Biochemist: The target is 6,7-dimethyl-8-ribityllumazine synthase, with this sequence: MPKAVREIQGKLVADGLRVAFVVSRWNDFVVNRLLSGALDTFERLGGRLDDCAVVRVPGSFEIPLTAKKLALTAAWEAIVCLGALVRGETPHFDYIAAEVTKGIAAVSLETGVPVTYGVITAENLEQAIDRAGMKAGNKGVEAVLAAIELANLYRAIESRPATGRS

The starting minibinder is: GEEEAEELARRAAEAKKYREFEYWANRAMEYVKGNPELLERAIEVAERRLPGVKNKIIKKLLQMLIEDLRRELQKLQQ

In silico complex, binder last:
């Protein structure tokens, strides 16, 4: 089978990337673990913490607008959103989870800046704990890995193709 | 001092619900971070109480706190 199809890839190399983290204060014991794992991962992949900013917001509902304000500064190659919503903490769980998810996606589409989703939406507290560095990985680590990959991918897409056809 | 670090760690370990644990664990970390002696004391208290914690969720949370405290201590020893 011929391998003539060009593959454009985003490398997992954080050197030279400026990344902003929007961090919900709600459930902050869990969310701070997401942040810690994300920052550790960013640094291990060659990133400098001096090239990062942590922006704290009261809760996950405030994440999308904050991410948009950061994206519109044009100072960030990627934005990582970190939060935790657990069913039973508020009667508005389904509404807030849906609005946060839609809002984060909309910021990416509206601004062209990758905004990645590290918001735990859990049916119970045990599930949230497992996703914050216990049995089920770390949602913050997953989000920053995606941010690094997408930032590099979009640079590669926006660069002149290596084929030199222009 | 050490007495406050011990009290905060003990209250976190004795928490019956997540919100109570969250309150005391965050206070403990804020009070002890940056100070190796206080970090070590908080770790000692939390580890001593861990086997006696019956609530599976609180036990997992206390394990997480111990890991976080040890990570902070390692940063100060580098």
């Amino acid at each position: 089978m011929p391998k003539a199809v060009r593959e454009i890839q985003g490398k997992l190399v954080a050197d030279g990337l400026r990344v902003a983290f929007v961090v919900s204060r709600w459930n902050d014991f869990v969310v701070n673990r997401l942040l810690s794992g994300a920052l550790d991962t960013f640094e291990r992949l060659g990133g400098r913490l001096d090239d990062c900013a942590v922006v704290r917001v009261p809760g996950s509902f405030e994440i999308p607008l904050t991410a948009k304000k950061l994206a519109l500064t044009a100072a960030w190659e990627a934005i990582v959103c970190l939060g935790a919503l657990v069913r039973g903490e508020t009667p508005h769980f389904d509404y807030i989870a849906a609005e946060v998810t839609k809002g984060i996606a909309a910021v990416s589409l509206e601004t062209g800046v990758p905004v990645t989703y590290g918001v735990i939406t859990a049916e119970n507290l045990e599930q949230a704990i497992d996703r914050a560095g216990m049995k089920a990985g770390n949602k913050g680590v997953e989000a920053v890995l995606a941010a690094i990959e997408l930032a590099n991918l979009y640079r590669a897409i926006e660069s002149r193709p290596a084929t030199g056809r222009s | 001092g050490e007495e406050e670090a011990e009290e905060l760690a003990r209250r976190a370990a004795e928490a019956k619900k997540y919100r109570e644990f969250e309150y005391w664990a965050n206070r403990a970390m804020e009070y002890v971070k940056g100070n190796p002696e206080l970090l070590e004391r908080a770790i000692e208290v939390a580890e001593r109480r861990l086997p006696g914690v019956k609530n599976k969720i609180i036990k997992k949370l206390l394990q997480m706190l111990i890991e976080d405290l040890r990570r902070e201590l390692q940063k100060l020893q580098q």

Structural biologist: All the structures and outcomes here are model predictions, untested by experiment.

Biochemist: What do F21L, E22A and I57V do to the binder in the first round?

Structural biologist: Together they are predicted to be harmful, so the starting design stays as the reference, our best so far. There, binder Phe21 lies against target Phe29, Glu22 hydrogen-bonds to the backbone of target Asp28, and Ile57 touches target Leu125 and Glu126. The variant cannot be placed reliably, so its contacts are unknown, but alanine cannot make that side-chain hydrogen bond.

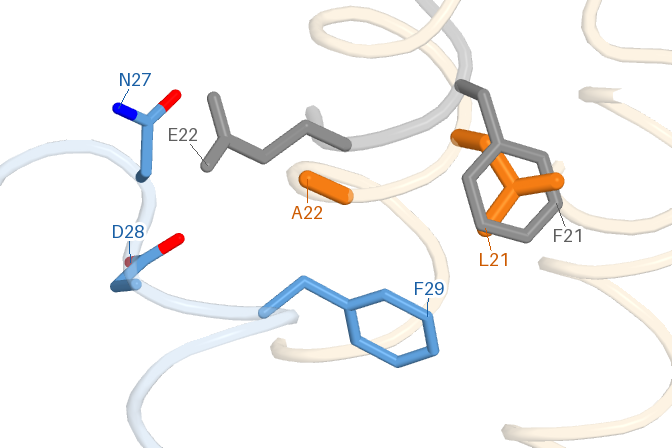
E22A and F21L near target Asn27, Asp28 and Phe29, with old side chains gray, new ones orange and target residues blue. Only one of the repeated predictions is pictured each time, with dashes for its possible hydrogen bonds; the text counts only contacts that most of the models share.

Biochemist: What about R19Y, L61W and M64Y?

Structural biologist: They are predicted to be very harmful. In the reference, Leu61 and Met64 on the binder's fourth helix both contact target Phe29 and Ile129. The variant has no dependable placement, though rigid aromatic rings might crowd that patch.

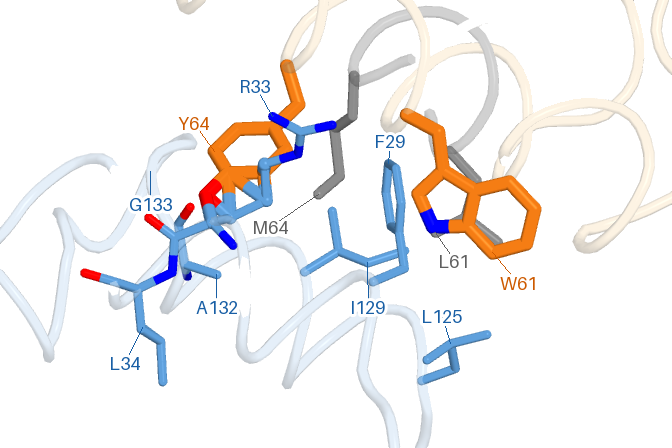
M64Y and L61W beside target Phe29, Arg33 and Ile129.

Biochemist: And Y18N, R19W and K60L?

Structural biologist: The prediction is severe harm, with binding geometry unresolved. Binder Arg19 normally rests on target Trp26, hydrogen-bonds to Asn27 and pairs with Glu89, while binder Lys60 pairs with target Glu126 and Asp130. Neither replacement can form salt bridges, but we cannot tell which substitution matters.

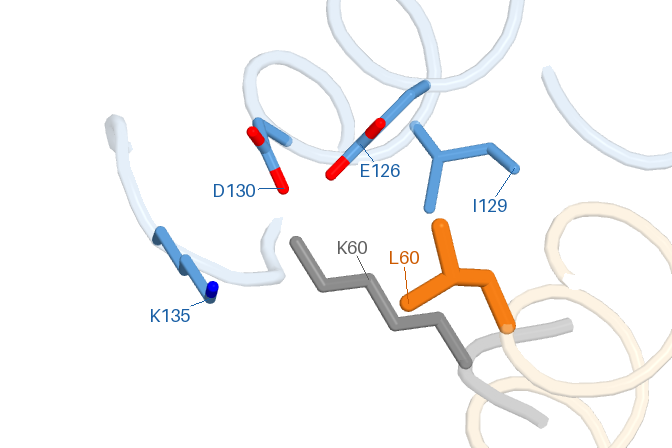
K60L near target Glu126, Ile129, Asp130 and Lys135.

Biochemist: Next comes Y18E, M64Y and R71E.

Structural biologist: That set is also predicted to be very harmful. R71E would remove a positive charge near target Arg33, but Y18E puts an acid where the binder meets hydrophobic target Leu125. That cost, or the ring at position 64, may dominate; no trustworthy complex emerges to settle it.

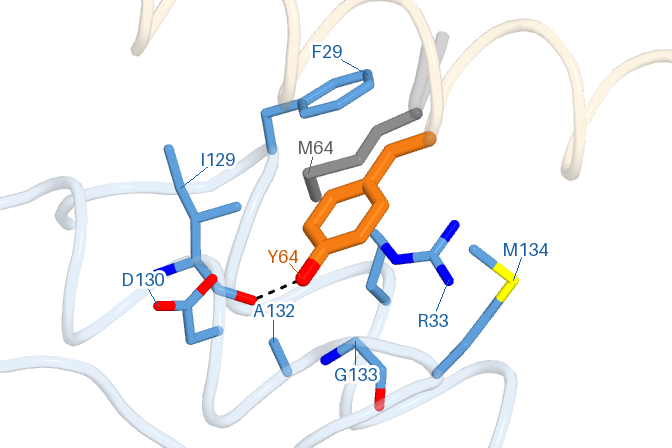
M64Y among target Phe29, Arg33, Ile129 and Met134.

Biochemist: How do R19Y, F21E and L65W fare?

Structural biologist: They are predicted to do major harm. Binder Phe21 and Leu65 contact target Phe29 from different helices. The variant's position is uncertain, but a charged group and a bulky indole could both be awkward neighbors for that ring.

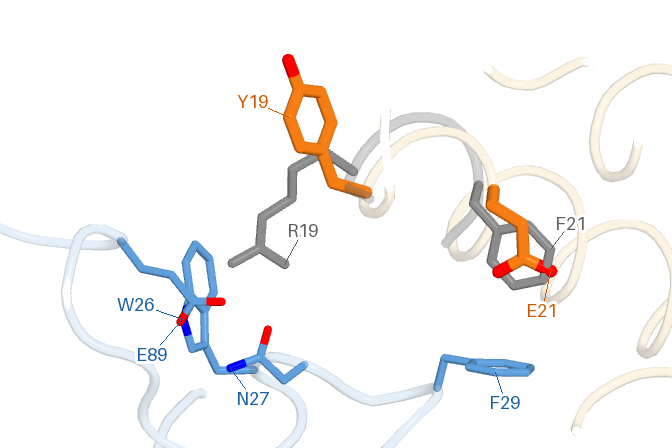
R19Y and F21E laid onto the earlier design's pose, near target Trp26, Asn27, Phe29 and Glu89.

Biochemist: Suppose the substitutions are Y18Q, E22H and N26W.

Structural biologist: A strongly harmful result is predicted, with no clear docking. Binder Glu22 and Asn26, on the second helix, both hydrogen-bond to target Asp28 in the reference. Larger rings may be unable to reproduce that geometry.

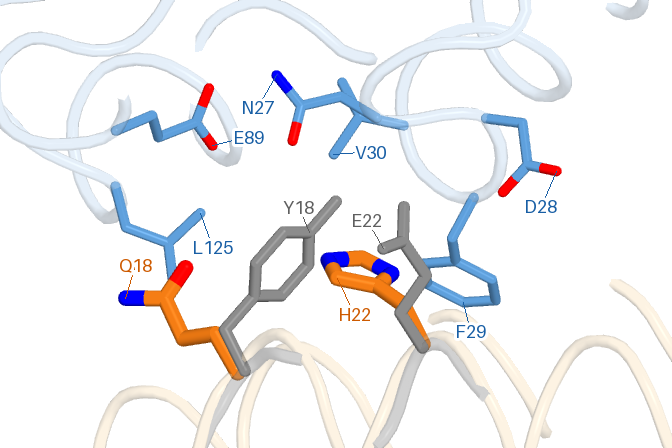
E22H and Y18Q laid onto the earlier design's pose, near target Asn27, Asp28, Phe29 and Leu125.

Biochemist: What happens with Y18K, E22H and K60R?

Structural biologist: Again the combination is predicted to be very harmful, and its placement is unreliable. K60R preserves the charge facing target Glu126 and Asp130. The others change more chemically, removing the ring beside target Leu125 and the carboxylate that bonds to the target backbone.

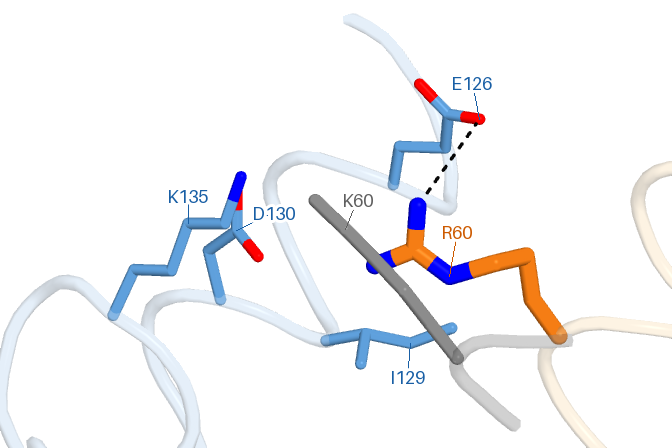
K60R beside target Glu126, Asp130 and Lys135.

Biochemist: And a round with I57T, L65Y and R71E?

Structural biologist: It is predicted to be harmful. The first two add hydroxyl groups where the reference offers hydrocarbon to target Leu125 and Phe29. Burying them could be costly, though the model gives no firm arrangement to check.

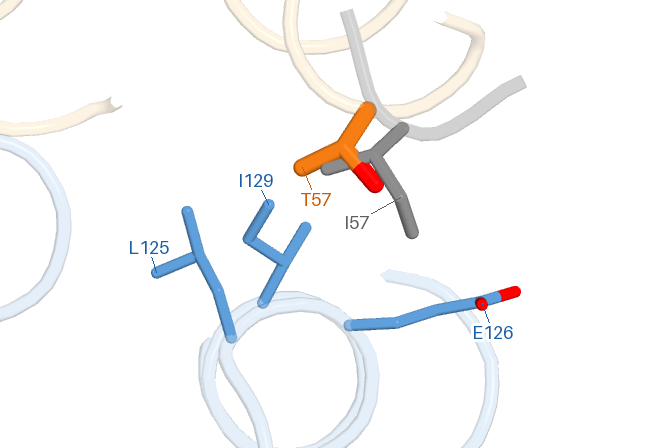
I57T near target Leu125, Glu126 and Ile129.

Biochemist: What of R19N, M64V and E67Q?

Structural biologist: The predicted effect is very harmful, leaving the interface undefined. Binder Met64 spans target Phe29, Arg33, Ile129 and Met134, and valine probably lacks that reach. The set also removes the charges behind the salt bridges from binder Arg19 to target Glu89 and binder Glu67 to target Arg33.

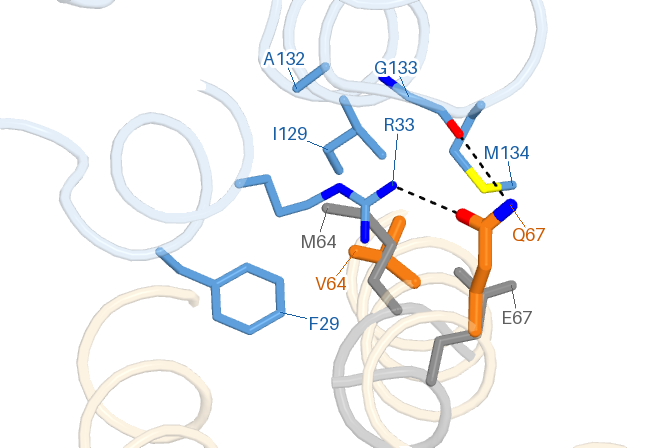
M64V and E67Q near target Phe29, Arg33, Ile129 and Met134.

Biochemist: Now take Y18N, L61V and E67Q.

Structural biologist: These too are predicted to be highly harmful. Asparagine offers target Leu125 much less nonpolar surface than binder Tyr18 does. Without a credible complex, that cannot be separated from shortening binder Leu61 or neutralizing Glu67.

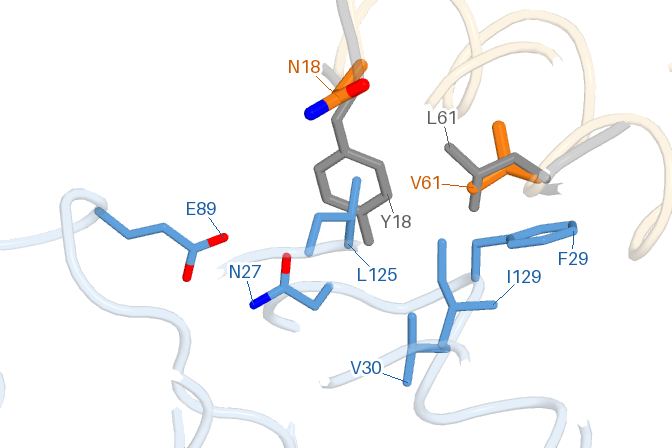
Y18N and L61V near target Phe29, Leu125 and Ile129.

Biochemist: How about Y18L, R19H and E67Y?

Structural biologist: Substantial harm is predicted, and the binder finds no convincing position. Leucine keeps position 18 hydrophobic, but histidine is shorter than binder Arg19 and mostly neutral, so it may miss target Glu89. Tyrosine at 67 cannot form a salt bridge to target Arg33.

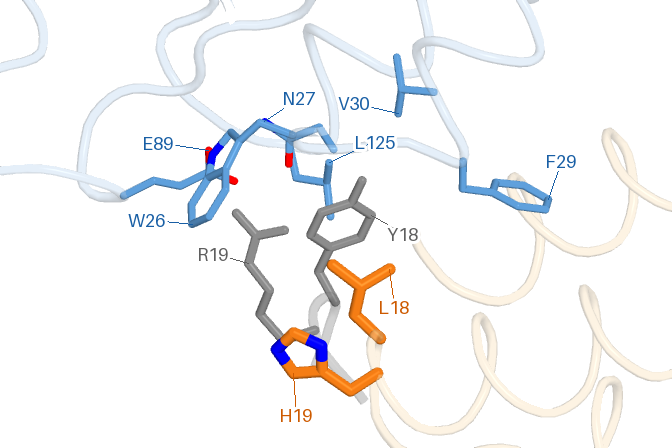
Y18L and R19H near target Trp26, Asn27, Glu89 and Leu125.

Biochemist: Then M64E, E67H and R71F?

Structural biologist: They are predicted to be very harmful. All three binder sites lie near target Arg33 in the reference. An acid at 64 might suit that arginine, but would also face the greasy target Phe29 and Ile129. This is inference, since the variant's placement is uncertain.

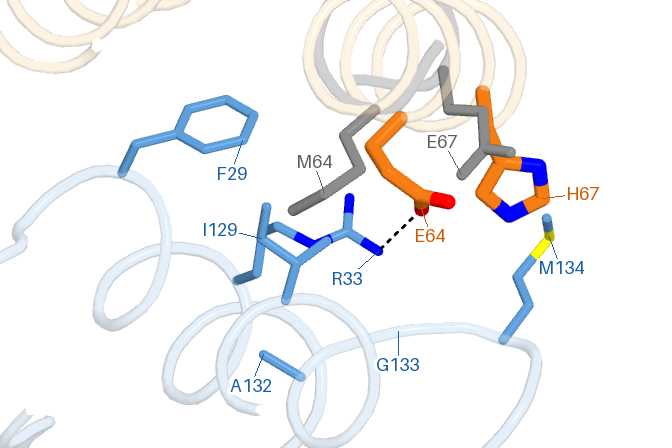
M64E and E67H near target Phe29, Arg33, Ile129 and Met134.

Biochemist: What do I57V, E67K and D68T give?

Structural biologist: They are predicted to be very helpful, and this design becomes the reference. Binder Val57 keeps the contacts with target Leu125 and Glu126. Both salt bridges to target Arg33 go: binder Lys67 instead hydrogen-bonds to the backbone of target Gly133, while Thr68 lies along Arg33 and hydrogen-bonds to it.

Elsewhere, binder Met29 reaches target Phe29 and Met64 reaches target Ala132. Binder Arg71 moves away from target Arg33, and Lys60 loses its pairing with target Glu126. Closer fit may outweigh the lost charge pairs, though no substitution is isolated. I57V also appeared in the harmful first round, so its company matters.

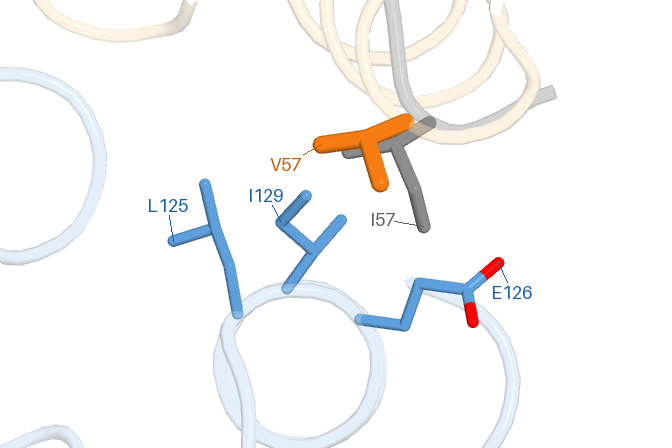
I57V beside target Leu125, Glu126 and Ile129.

Biochemist: From there, what about Y31E, Q63E and R71D?

Structural biologist: They are predicted to be harmless, with no real gain, so the reference stands. Binder position 31 stays off the target, and 63 only grazes target Met134. The salt bridge from binder Arg71 to target Asp40 disappears, as does the Lys67 hydrogen bond, suggesting neither is essential.

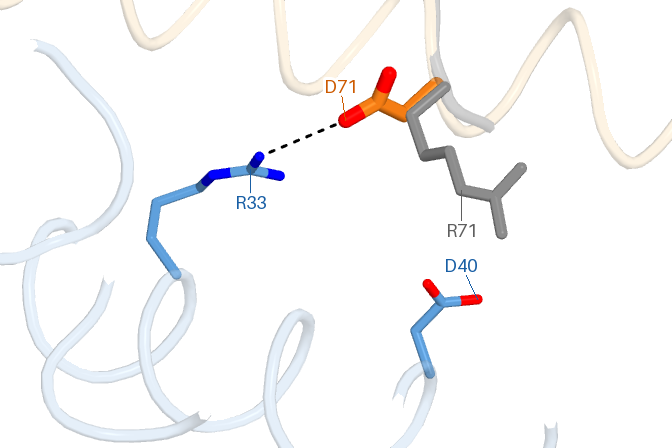
R71D near target Arg33 and Asp40.

Biochemist: And Y18I, E22I and R71K?

Structural biologist: That trio is predicted to be very harmful, with no reliable complex. Lysine keeps the charge at 71, where even aspartate was tolerated. Suspicion therefore falls on losing binder Tyr18 against target Asn27 and Leu125, or Glu22's hydrogen bond to the target Asp28 backbone.

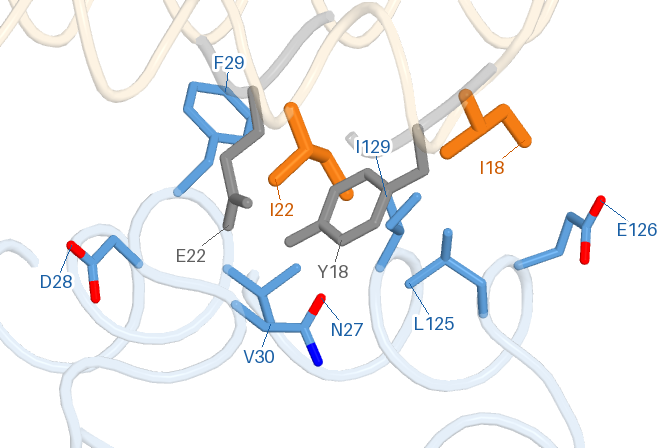
E22I and Y18I near target Asn27, Asp28, Phe29 and Leu125.

Biochemist: What comes of Y18F, R19Y and M29D?

Structural biologist: They are predicted to be harmful. Binder Phe18 keeps target Leu125 but loses Asn27, and Tyr19 retains none of arginine's contacts with target Trp26, Asn27 and Glu89. Binder Asp29 trades contact with target Phe29 for a salt bridge to Arg33, which apparently does not cover the losses.

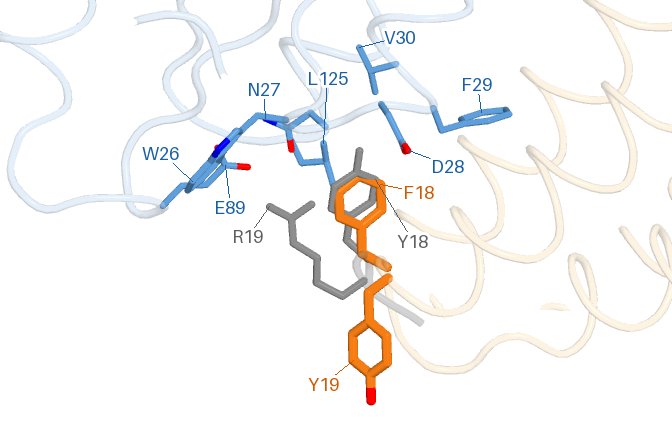
Y18F and R19Y near target Trp26, Asn27, Glu89 and Leu125.

Biochemist: Consider M29L, K60A and L61A.

Structural biologist: This round is predicted to be very helpful and supplies the new reference. Binder Leu29 still meets target Phe29. Ala60 keeps target Ile129, giving up Glu126 and the Asp130 salt bridge but escaping the like charge of target Lys135. Ala61 only brushes target Phe29 and Ile129.

Smaller side chains may let the helices settle closer: binder Asn26, Met64 and Lys67 gain contacts with target Phe29, Val30 and Met134, respectively. However, binder Tyr18 loses target Asn27 and Met64 loses target Ala132, and the credit belongs to the whole set.

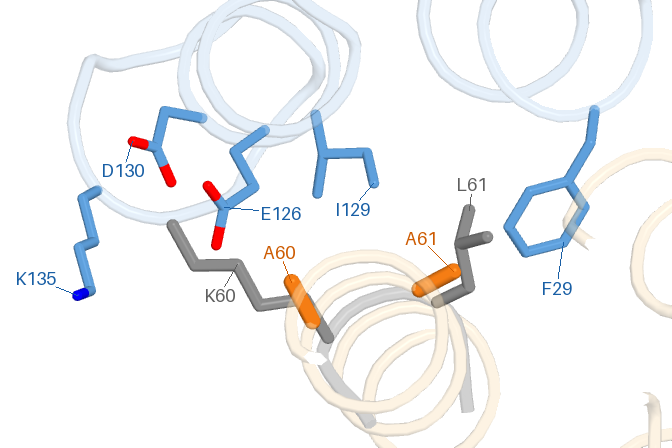
K60A and L61A near target Phe29, Ile129, Asp130 and Lys135.

Biochemist: What about K17N, N35S and T68V?

Structural biologist: They are predicted to be harmful, so the reference is kept. Binder loop positions 17 and 35 make no lasting target contact before or after, and Val68 touches target Arg33 as threonine did. The contacts do not explain the decline.

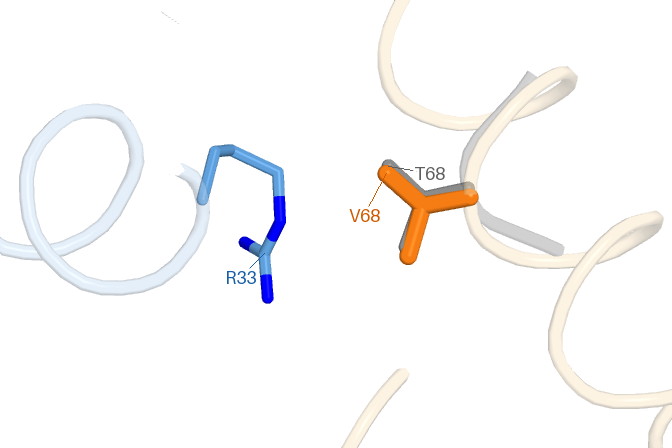
T68V beside target Arg33.

Biochemist: Which design is best overall?

Structural biologist: The one carrying I57V, E67K and D68T plus M29L, K60A and L61A, predicted to be far better than the start: GEEEAEELARRAAEAKKYREFEYWANRALEYVKGNPELLERAIEVAERRLPGVKNKVIKAALQMLIKTLRRELQKLQQ

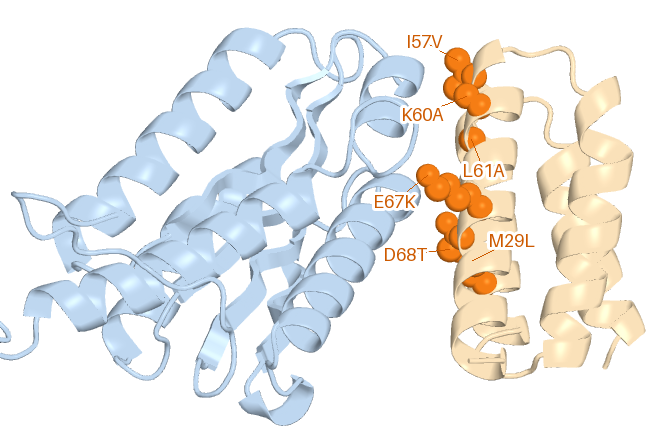
The whole final complex, with the target pale blue, the binder pale orange and side chains that differ from the start as orange spheres.

Biochemist: So what does this target want from a binder?

Structural biologist: The predictions favor a mostly nonpolar enclosure around target Phe29, built from binder Phe21, Ala25, Leu29, Leu65 and the flexible Met64, which also reaches target Val30, Arg33, Ile129 and Met134. Small side chains at binder 57, 60 and 61 suit the target helix bearing Leu125 and Ile129.

Around that core, they favor keeping binder Tyr18 against target Leu125, Arg19 against target Trp26, and Glu22 and Asn26 as hydrogen-bond partners for target Asp28. Binder Lys67 and Thr68 fit by target Gly133 and Arg33 in place of acids. Binder Arg71 and Lys75 pair with target Asp40, though the first pairing looks dispensable.

Sets that put bulky rings at binder 61, 64 or 65, placed acids against target Phe29, or replaced binder Tyr18, Arg19, Glu22 or Met64 all fared worse. Since substitutions always came in groups, these are cautions about combinations. Overall, the predictions favor close fit over additional salt bridges.